# Minibinder replacements against a Flavobacterium DNA-deoxyinosine glycosylase

The surface that the binder covered on the Flavobacterium DNA-deoxyinosine glycosylase was made largely of loops and their neighbouring helices, with lysines and arginines scattered among small polar and hydrophobic residues. All structures and changes in binding described here were computed, and none was measured.

Target sequence: MLKQALQPLIDNSTIILIMGTMAGEQSIAKQQYYANRGNLFWKILFAIFEEEFSTSYEDRKALVKKYNIGLWNVLKSCKREGSSDAKITEETINDFESLHKQFPNIKYVFFESKAAAKYFHKHTIPQEGITYITLPSTSGLNAGLTKTEKMEQWKAVAQAVFSKLEG

Starting binder, 75 residues: DDEDLLDALFDVEYDDEEYAALRPLLPRIEALNDAMGDAIEADDDEAIDAVDREFDALMRQKGFRFTEDGWRLVQ

Each design was built on the best one so far, called the baseline, and compared with it.

## Helix 1 and the following loop

The Leu9Phe mutant was predicted to bind about as well as the starting baseline. Binder residue 9 kept its backbone hydrogen bond to target Ser139, and the ring added contact with target Leu141. The extra hydrophobic surface brought no evident benefit, so leucine stayed.

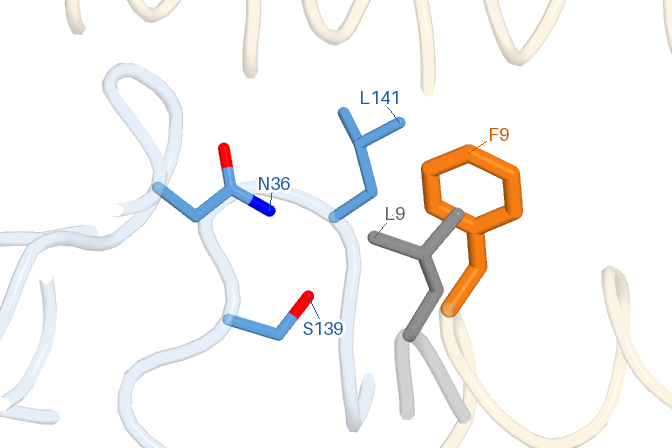
Leu9Phe, with the old side chain in gray, the new one in orange, and target Asn36, Ser139 and Leu141 in blue. Here and below, any dashes link polar atoms that lie close in one sampled model; some don't hold up in repeat predictions, and the text doesn't count them.

Under Glu3Asp+Val12Ala, the modelled interaction was essentially unaffected. Shortening binder Glu3 removed its contact with target Ser83, while Ala12, at a loop position that had lacked a steady partner, only grazed target Asn142. The Ser83 contact appeared dispensable, and neither replacement was kept.

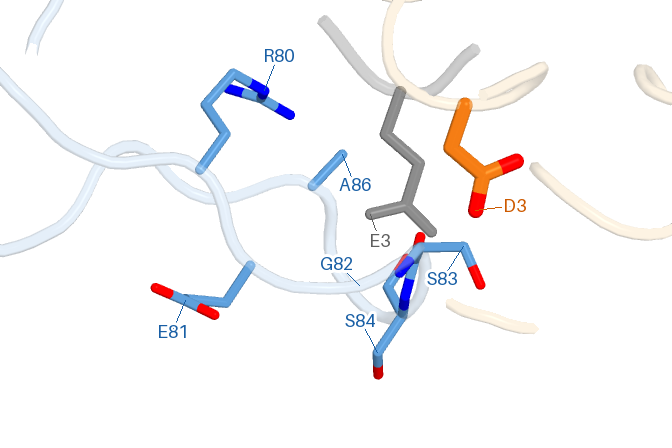
Glu3Asp beside the target stretch from Arg80 to Ser84.

## Helix 2

Met36Phe+Glu41Arg in the binder greatly weakened predicted binding. Met36 had rested against target Gly38, and Glu41 had lain along target Arg37 in a salt bridge. The mutant could not be placed reliably on the target, so crowding by the ring and repulsion between arginines remained conjectures. The pair was dropped.

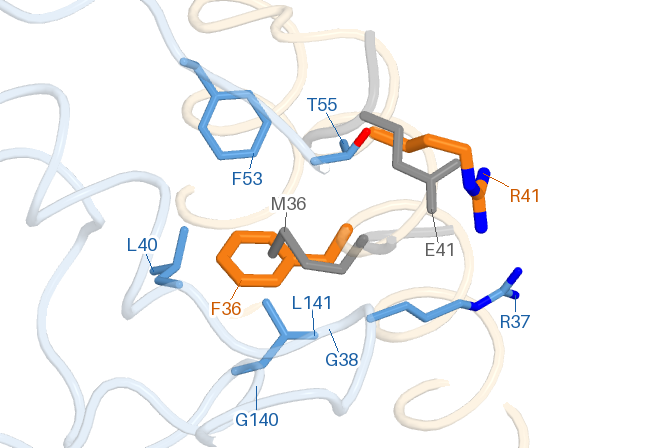
Met36Phe+Glu41Arg with target Arg37, Gly38, Leu40 and Phe53.

The Ile40Asn mutant was expected to bind less avidly than the baseline and was set aside. Binder Ile40 had nestled against target Gly38, Leu40 and Phe53, whereas the mutant gave no dependable binding geometry. A polar amide was probably a poor substitute for branched hydrocarbon on this greasy patch.

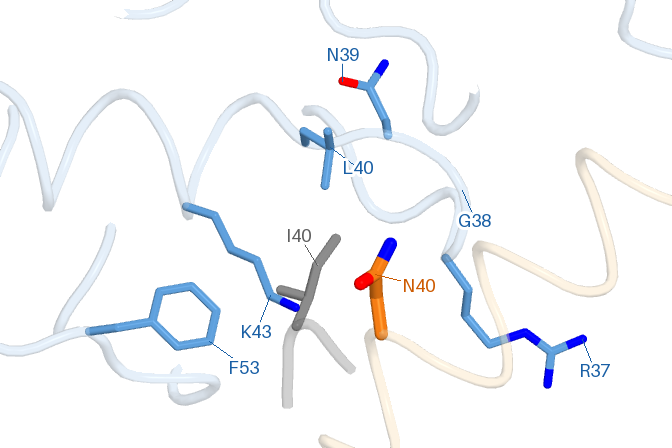
Ile40Asn with target Gly38, Leu40 and Phe53.

Under Asp34Glu+Glu41Trp, the computed interaction was disfavoured, and the baseline stood. Binder Asp34 had only brushed target Arg37, while Glu41 had paired with its charge. The mutant's placement was uncertain, but tryptophan could not have supplied that charge, making position 41 the likelier cause.

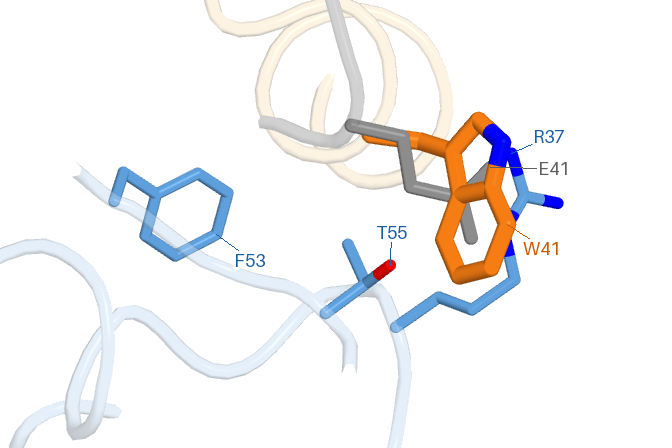
Glu41Trp with target Arg37, Phe53 and Thr55.

Glu41Asn+Asp69Glu weakened predicted binding and was not kept. Asparagine left binder position 41 polar but shorter and neutral, unable to form a salt bridge with target Arg37. Asp69, in a binder loop, had made only glancing contact with target Lys114. No trustworthy complex emerged, and the two effects could not be separated.

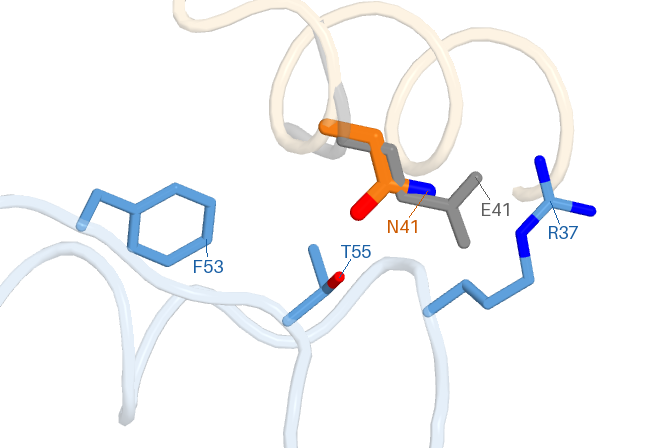
Glu41Asn with target Arg37, Phe53 and Thr55.

The Asp16Thr+Glu41Arg mutant was predicted to bind less avidly and was discarded. Binder Asp16 had no consistent partner in the baseline, while Arg41 put a positive charge where an acid had met target Arg37. The binding geometry was again unresolved, but repeated losses with different companion replacements pointed to a need for Glu41.

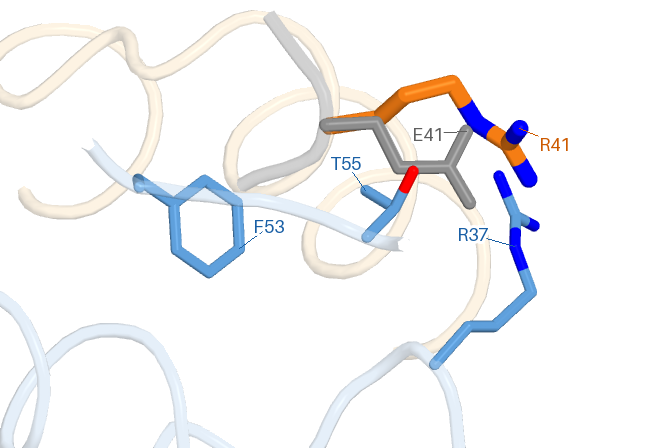
Glu41Arg with target Arg37, Phe53 and Thr55.

## The amino terminus and helix 1

Under Ala8Trp+Leu9Phe, the modelled interaction was about the same, and the baseline was retained. Binder Ala8 had skimmed target Ser139, and Trp8 reached target Gly24 and Asn36. Binder residue 9, however, lost its backbone hydrogen bond to Ser139 and made only faint contacts. Gains and losses may have cancelled.

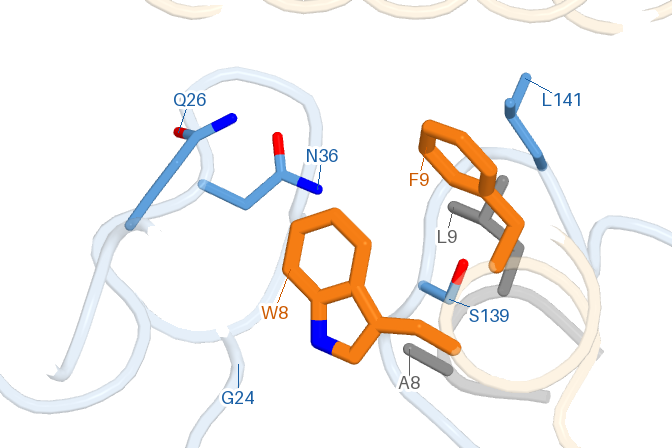
Ala8Trp+Leu9Phe with target Gly24, Asn36, Ser139 and Leu141.

Asp1Ser strengthened predicted binding and became the baseline. The binder's terminal aspartate had held no steady contact, and serine only brushed target Arg80, so local contacts explained little. Farther along, binder Asp11 gained hydrogen bonds to target Thr21 and Ser137. Removing a charge from the very acidic terminus may have let this segment settle differently.

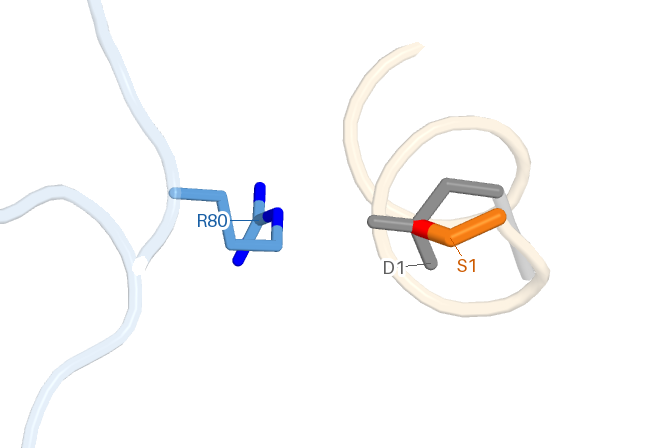
Asp1Ser with target Arg80.

The Glu3Ala+Ala8Glu mutant was expected to bind more avidly than the Ser1 baseline, and both replacements were carried forward. Binder position 3 gave up the contact it then had with target Arg80. Where Ala8 had grazed target Gly24, Glu8 hydrogen-bonded to target Asn36 and Ser139, also lying against Ser139 and making a backbone bond to it.

Elsewhere, binder Asp16 gained a hydrogen bond to target Ser84, and binder Asp4 met the like-charged target Glu25. Binder Asp11 lost its recent hydrogen bonds but escaped the charge of target Glu112. A carboxylate accepting bonds from amide and hydroxyl groups was a plausible source of the gain, though neither replacement was tested alone.

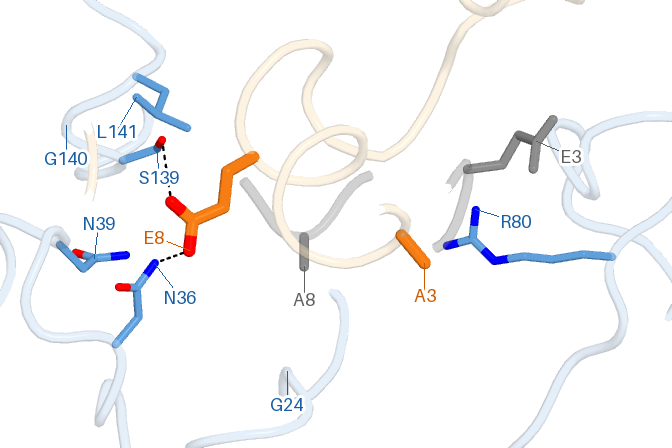
Glu3Ala+Ala8Glu with target Gly24, Asn36, Arg80 and Ser139.

Under Glu8Asp, the computed interaction was essentially unchanged, so Glu8 stayed. The shorter acid lost the side-chain hydrogen bond to target Ser139 but kept the backbone one, still bonded to target Asn36, and gained contact with target Leu141. This site seemed to accept either length of acid.

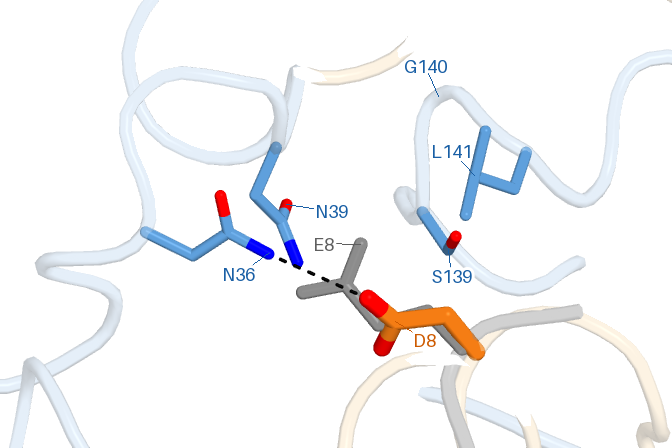
Glu8Asp with target Asn36, Ser139 and Leu141.

## Opposite the target's Arg37 loop

Gly37Ser in binder helix 2 greatly weakened predicted binding and was rejected. The glycine had lightly touched target Arg37 and Gly38; serine pressed against the former and hydrogen-bonded to the backbone of the latter. Meanwhile, binder Asn33 lost its bond to target Asn36, and binder Glu8 traded its backbone bond to target Ser139 for contacts with target Gly24 and Glu25. Even a small side chain here apparently disturbed the seating of the helix, at a cost its new bond did not repay.

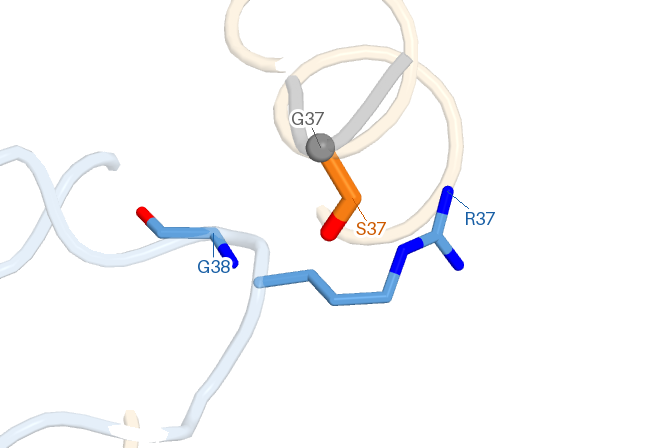
Gly37Ser with target Arg37 and Gly38.

The Glu41Tyr mutant was predicted to bind less avidly, and glutamate was retained. The ring lay against target Thr55, abandoning the salt bridge to target Arg37. Among more distant shifts, binder Leu9 lost target Leu141, and binder Asp16 and Tyr19 lost target Ser84. This design isolated position 41 and supported the inference that its negative charge mattered.

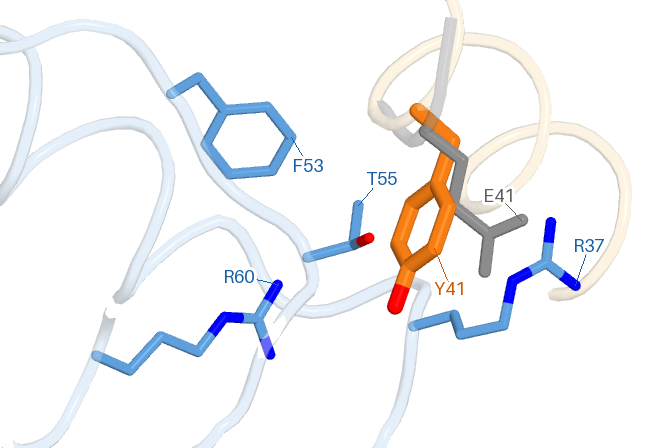
Glu41Tyr with target Arg37, Phe53, Thr55 and Arg60.

## Helices 1 and 2, their loops and strand 1

Under Asp7Tyr+Glu13His, the modelled interaction was disfavoured, and the pair was dropped. Binder Asp7 and Glu13 had formed salt bridges with target Arg80 and Lys118, respectively. Tyr7 instead met target Thr21 and Met22, while His13 touched target Ile88 and preserved a hydrogen bond to target Tyr119. Binder Glu8 also lost its bond to target Asn36. The new ring contacts apparently did not make up for the lost polar ones.

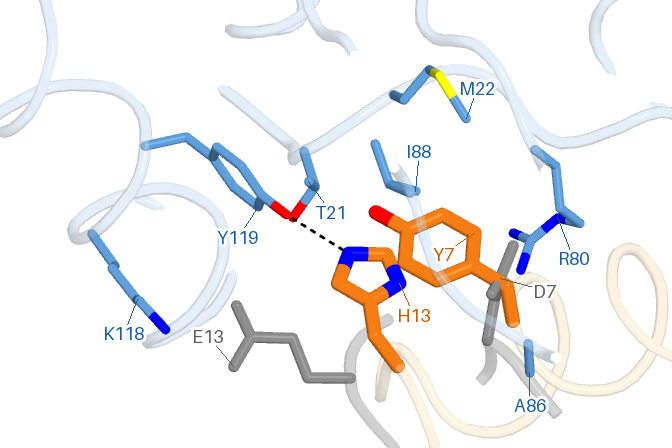
Asp7Tyr+Glu13His with target Thr21, Met22, Arg80, Ile88, Lys118 and Tyr119.

Asn33Thr+Asp43Phe sharply weakened predicted binding and was not kept. Binder Asn33 had hydrogen-bonded to target Asn36 and leaned on target Leu141, both of which the shorter threonine scarcely reached. In the binder loop, Phe43 maintained contact with target Phe53 but lost the salt bridge to target Lys43. Either loss could have contributed.

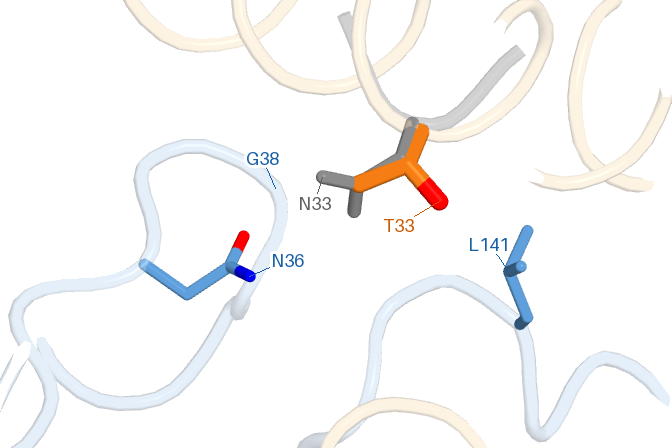
Asn33Thr with target Asn36, Gly38 and Leu141.

The Tyr19Phe+Phe66Leu mutant was expected to bind less avidly, leaving the baseline in place. In binder helix 2, Phe19 kept the contact with target Ser84 and added target Ala86. On strand 1, Phe66 had covered target Gly144 and Leu145, but leucine reached only Gly144. Reduced hydrophobic coverage was a reasonable explanation, although a role for the missing tyrosine hydroxyl was not excluded.

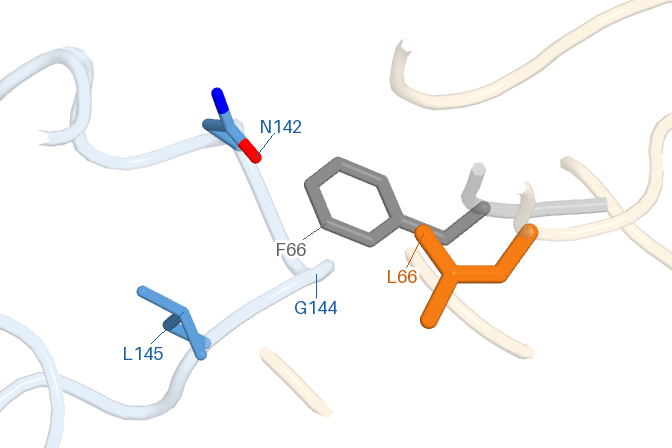
Phe66Leu with target Asn142, Gly144 and Leu145.

## Helix 3 and the preceding loop

Under Asp52Thr+Met59Tyr, the computed interaction was favoured, and the pair entered the baseline. Binder Asp52 had only skirted target Gly140, Thr146 and Lys147, whereas Thr52 sat against target Ala143. Met59 had lacked a steady partner, but Tyr59 hydrogen-bonded to the backbone of target Leu141.

Binder Leu5, Glu8 and Phe55 also gained contacts on that target loop, while binder Glu13 lost its bond to target Tyr119. Threonine's methyl group and tyrosine's far-reaching hydroxyl plausibly suited a loop offering nonpolar side chains and accessible backbone, but their separate contributions were unknown.

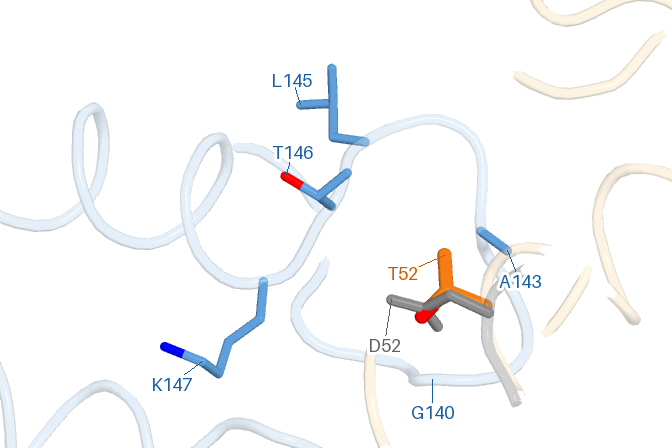
Asp52Thr with target Gly140, Ala143, Thr146 and Lys147.

Asp43Val+Ile48Arg greatly weakened predicted binding and was rejected. Binder Val43 lost the aspartate's salt bridge to target Lys43 and its contact with target Phe53. Ile48 had lain against target Leu40 and Lys147; arginine lost Leu40 and brought a positive charge close to Lys147. Contacts at the binder's amino terminus also rearranged. Removing an acid and adding a base probably both suited this lysine-flanked patch poorly.

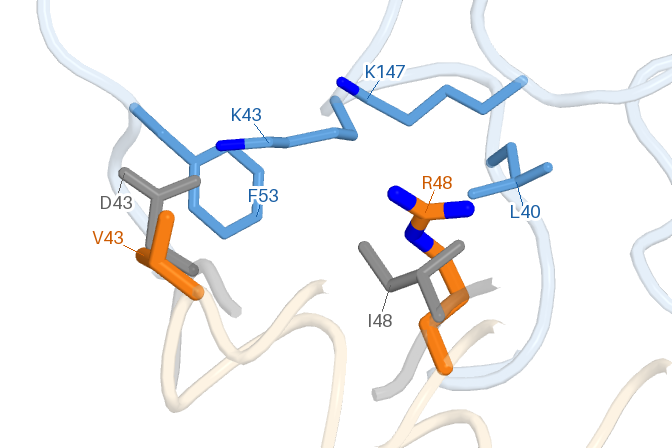
Asp43Val+Ile48Arg with target Leu40, Lys43, Phe53 and Lys147.

## The whole interface

The best design was Asp1Ser+Glu3Ala+Ala8Glu+Asp52Thr+Met59Tyr. It was predicted to bind far better than the starting binder, and its interface was modelled with confidence.

Final binder: SDADLLDELFDVEYDDEEYAALRPLLPRIEALNDAMGDAIEADDDEAIDAVTREFDALYRQKGFRFTEDGWRLVQ

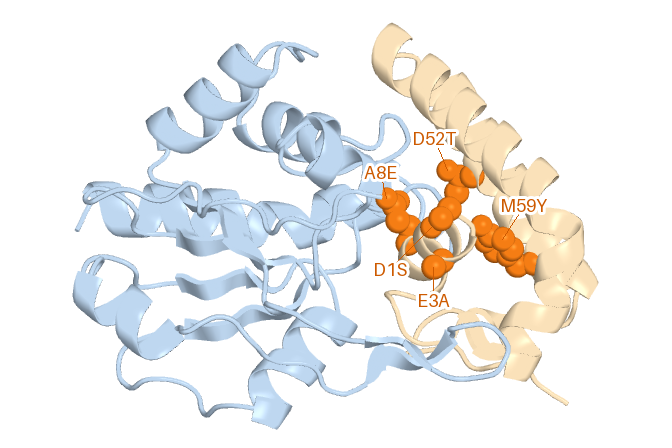
The final complex, with the target in pale blue, the binder in pale orange and the side chains that differ from the start as orange spheres.

The predictions favoured a binder that met the target's basic residues with acids. The best-supported case was binder Glu41 opposite target Arg37. Paired replacements also argued for keeping binder Asp7, Glu13 and Asp43 opposite target Arg80, Lys118 and Lys43. Hydrophobic side chains were preferred at binder position 40, against target Leu40 and Phe53, and probably at 48 and 66, with a ring at 66 to reach target Leu145.

Around target Asn36 and the loop from Ser139 to Ala143, the models favoured binder Asn33, either acid at position 8, and Thr52 together with Tyr59. Serine was preferred to aspartate at binder position 1, and glycine to serine at 37, where helix 2 passed close to the target.

The predictions argued against adding a side chain at binder position 37, a polar group at 40 or a positive charge at 41 or 48, and against exchanging salt bridges for aromatic contacts. Larger rings at 8 and 9 brought no expected gain, and a new contact was no assurance of stronger predicted binding when existing ones were displaced.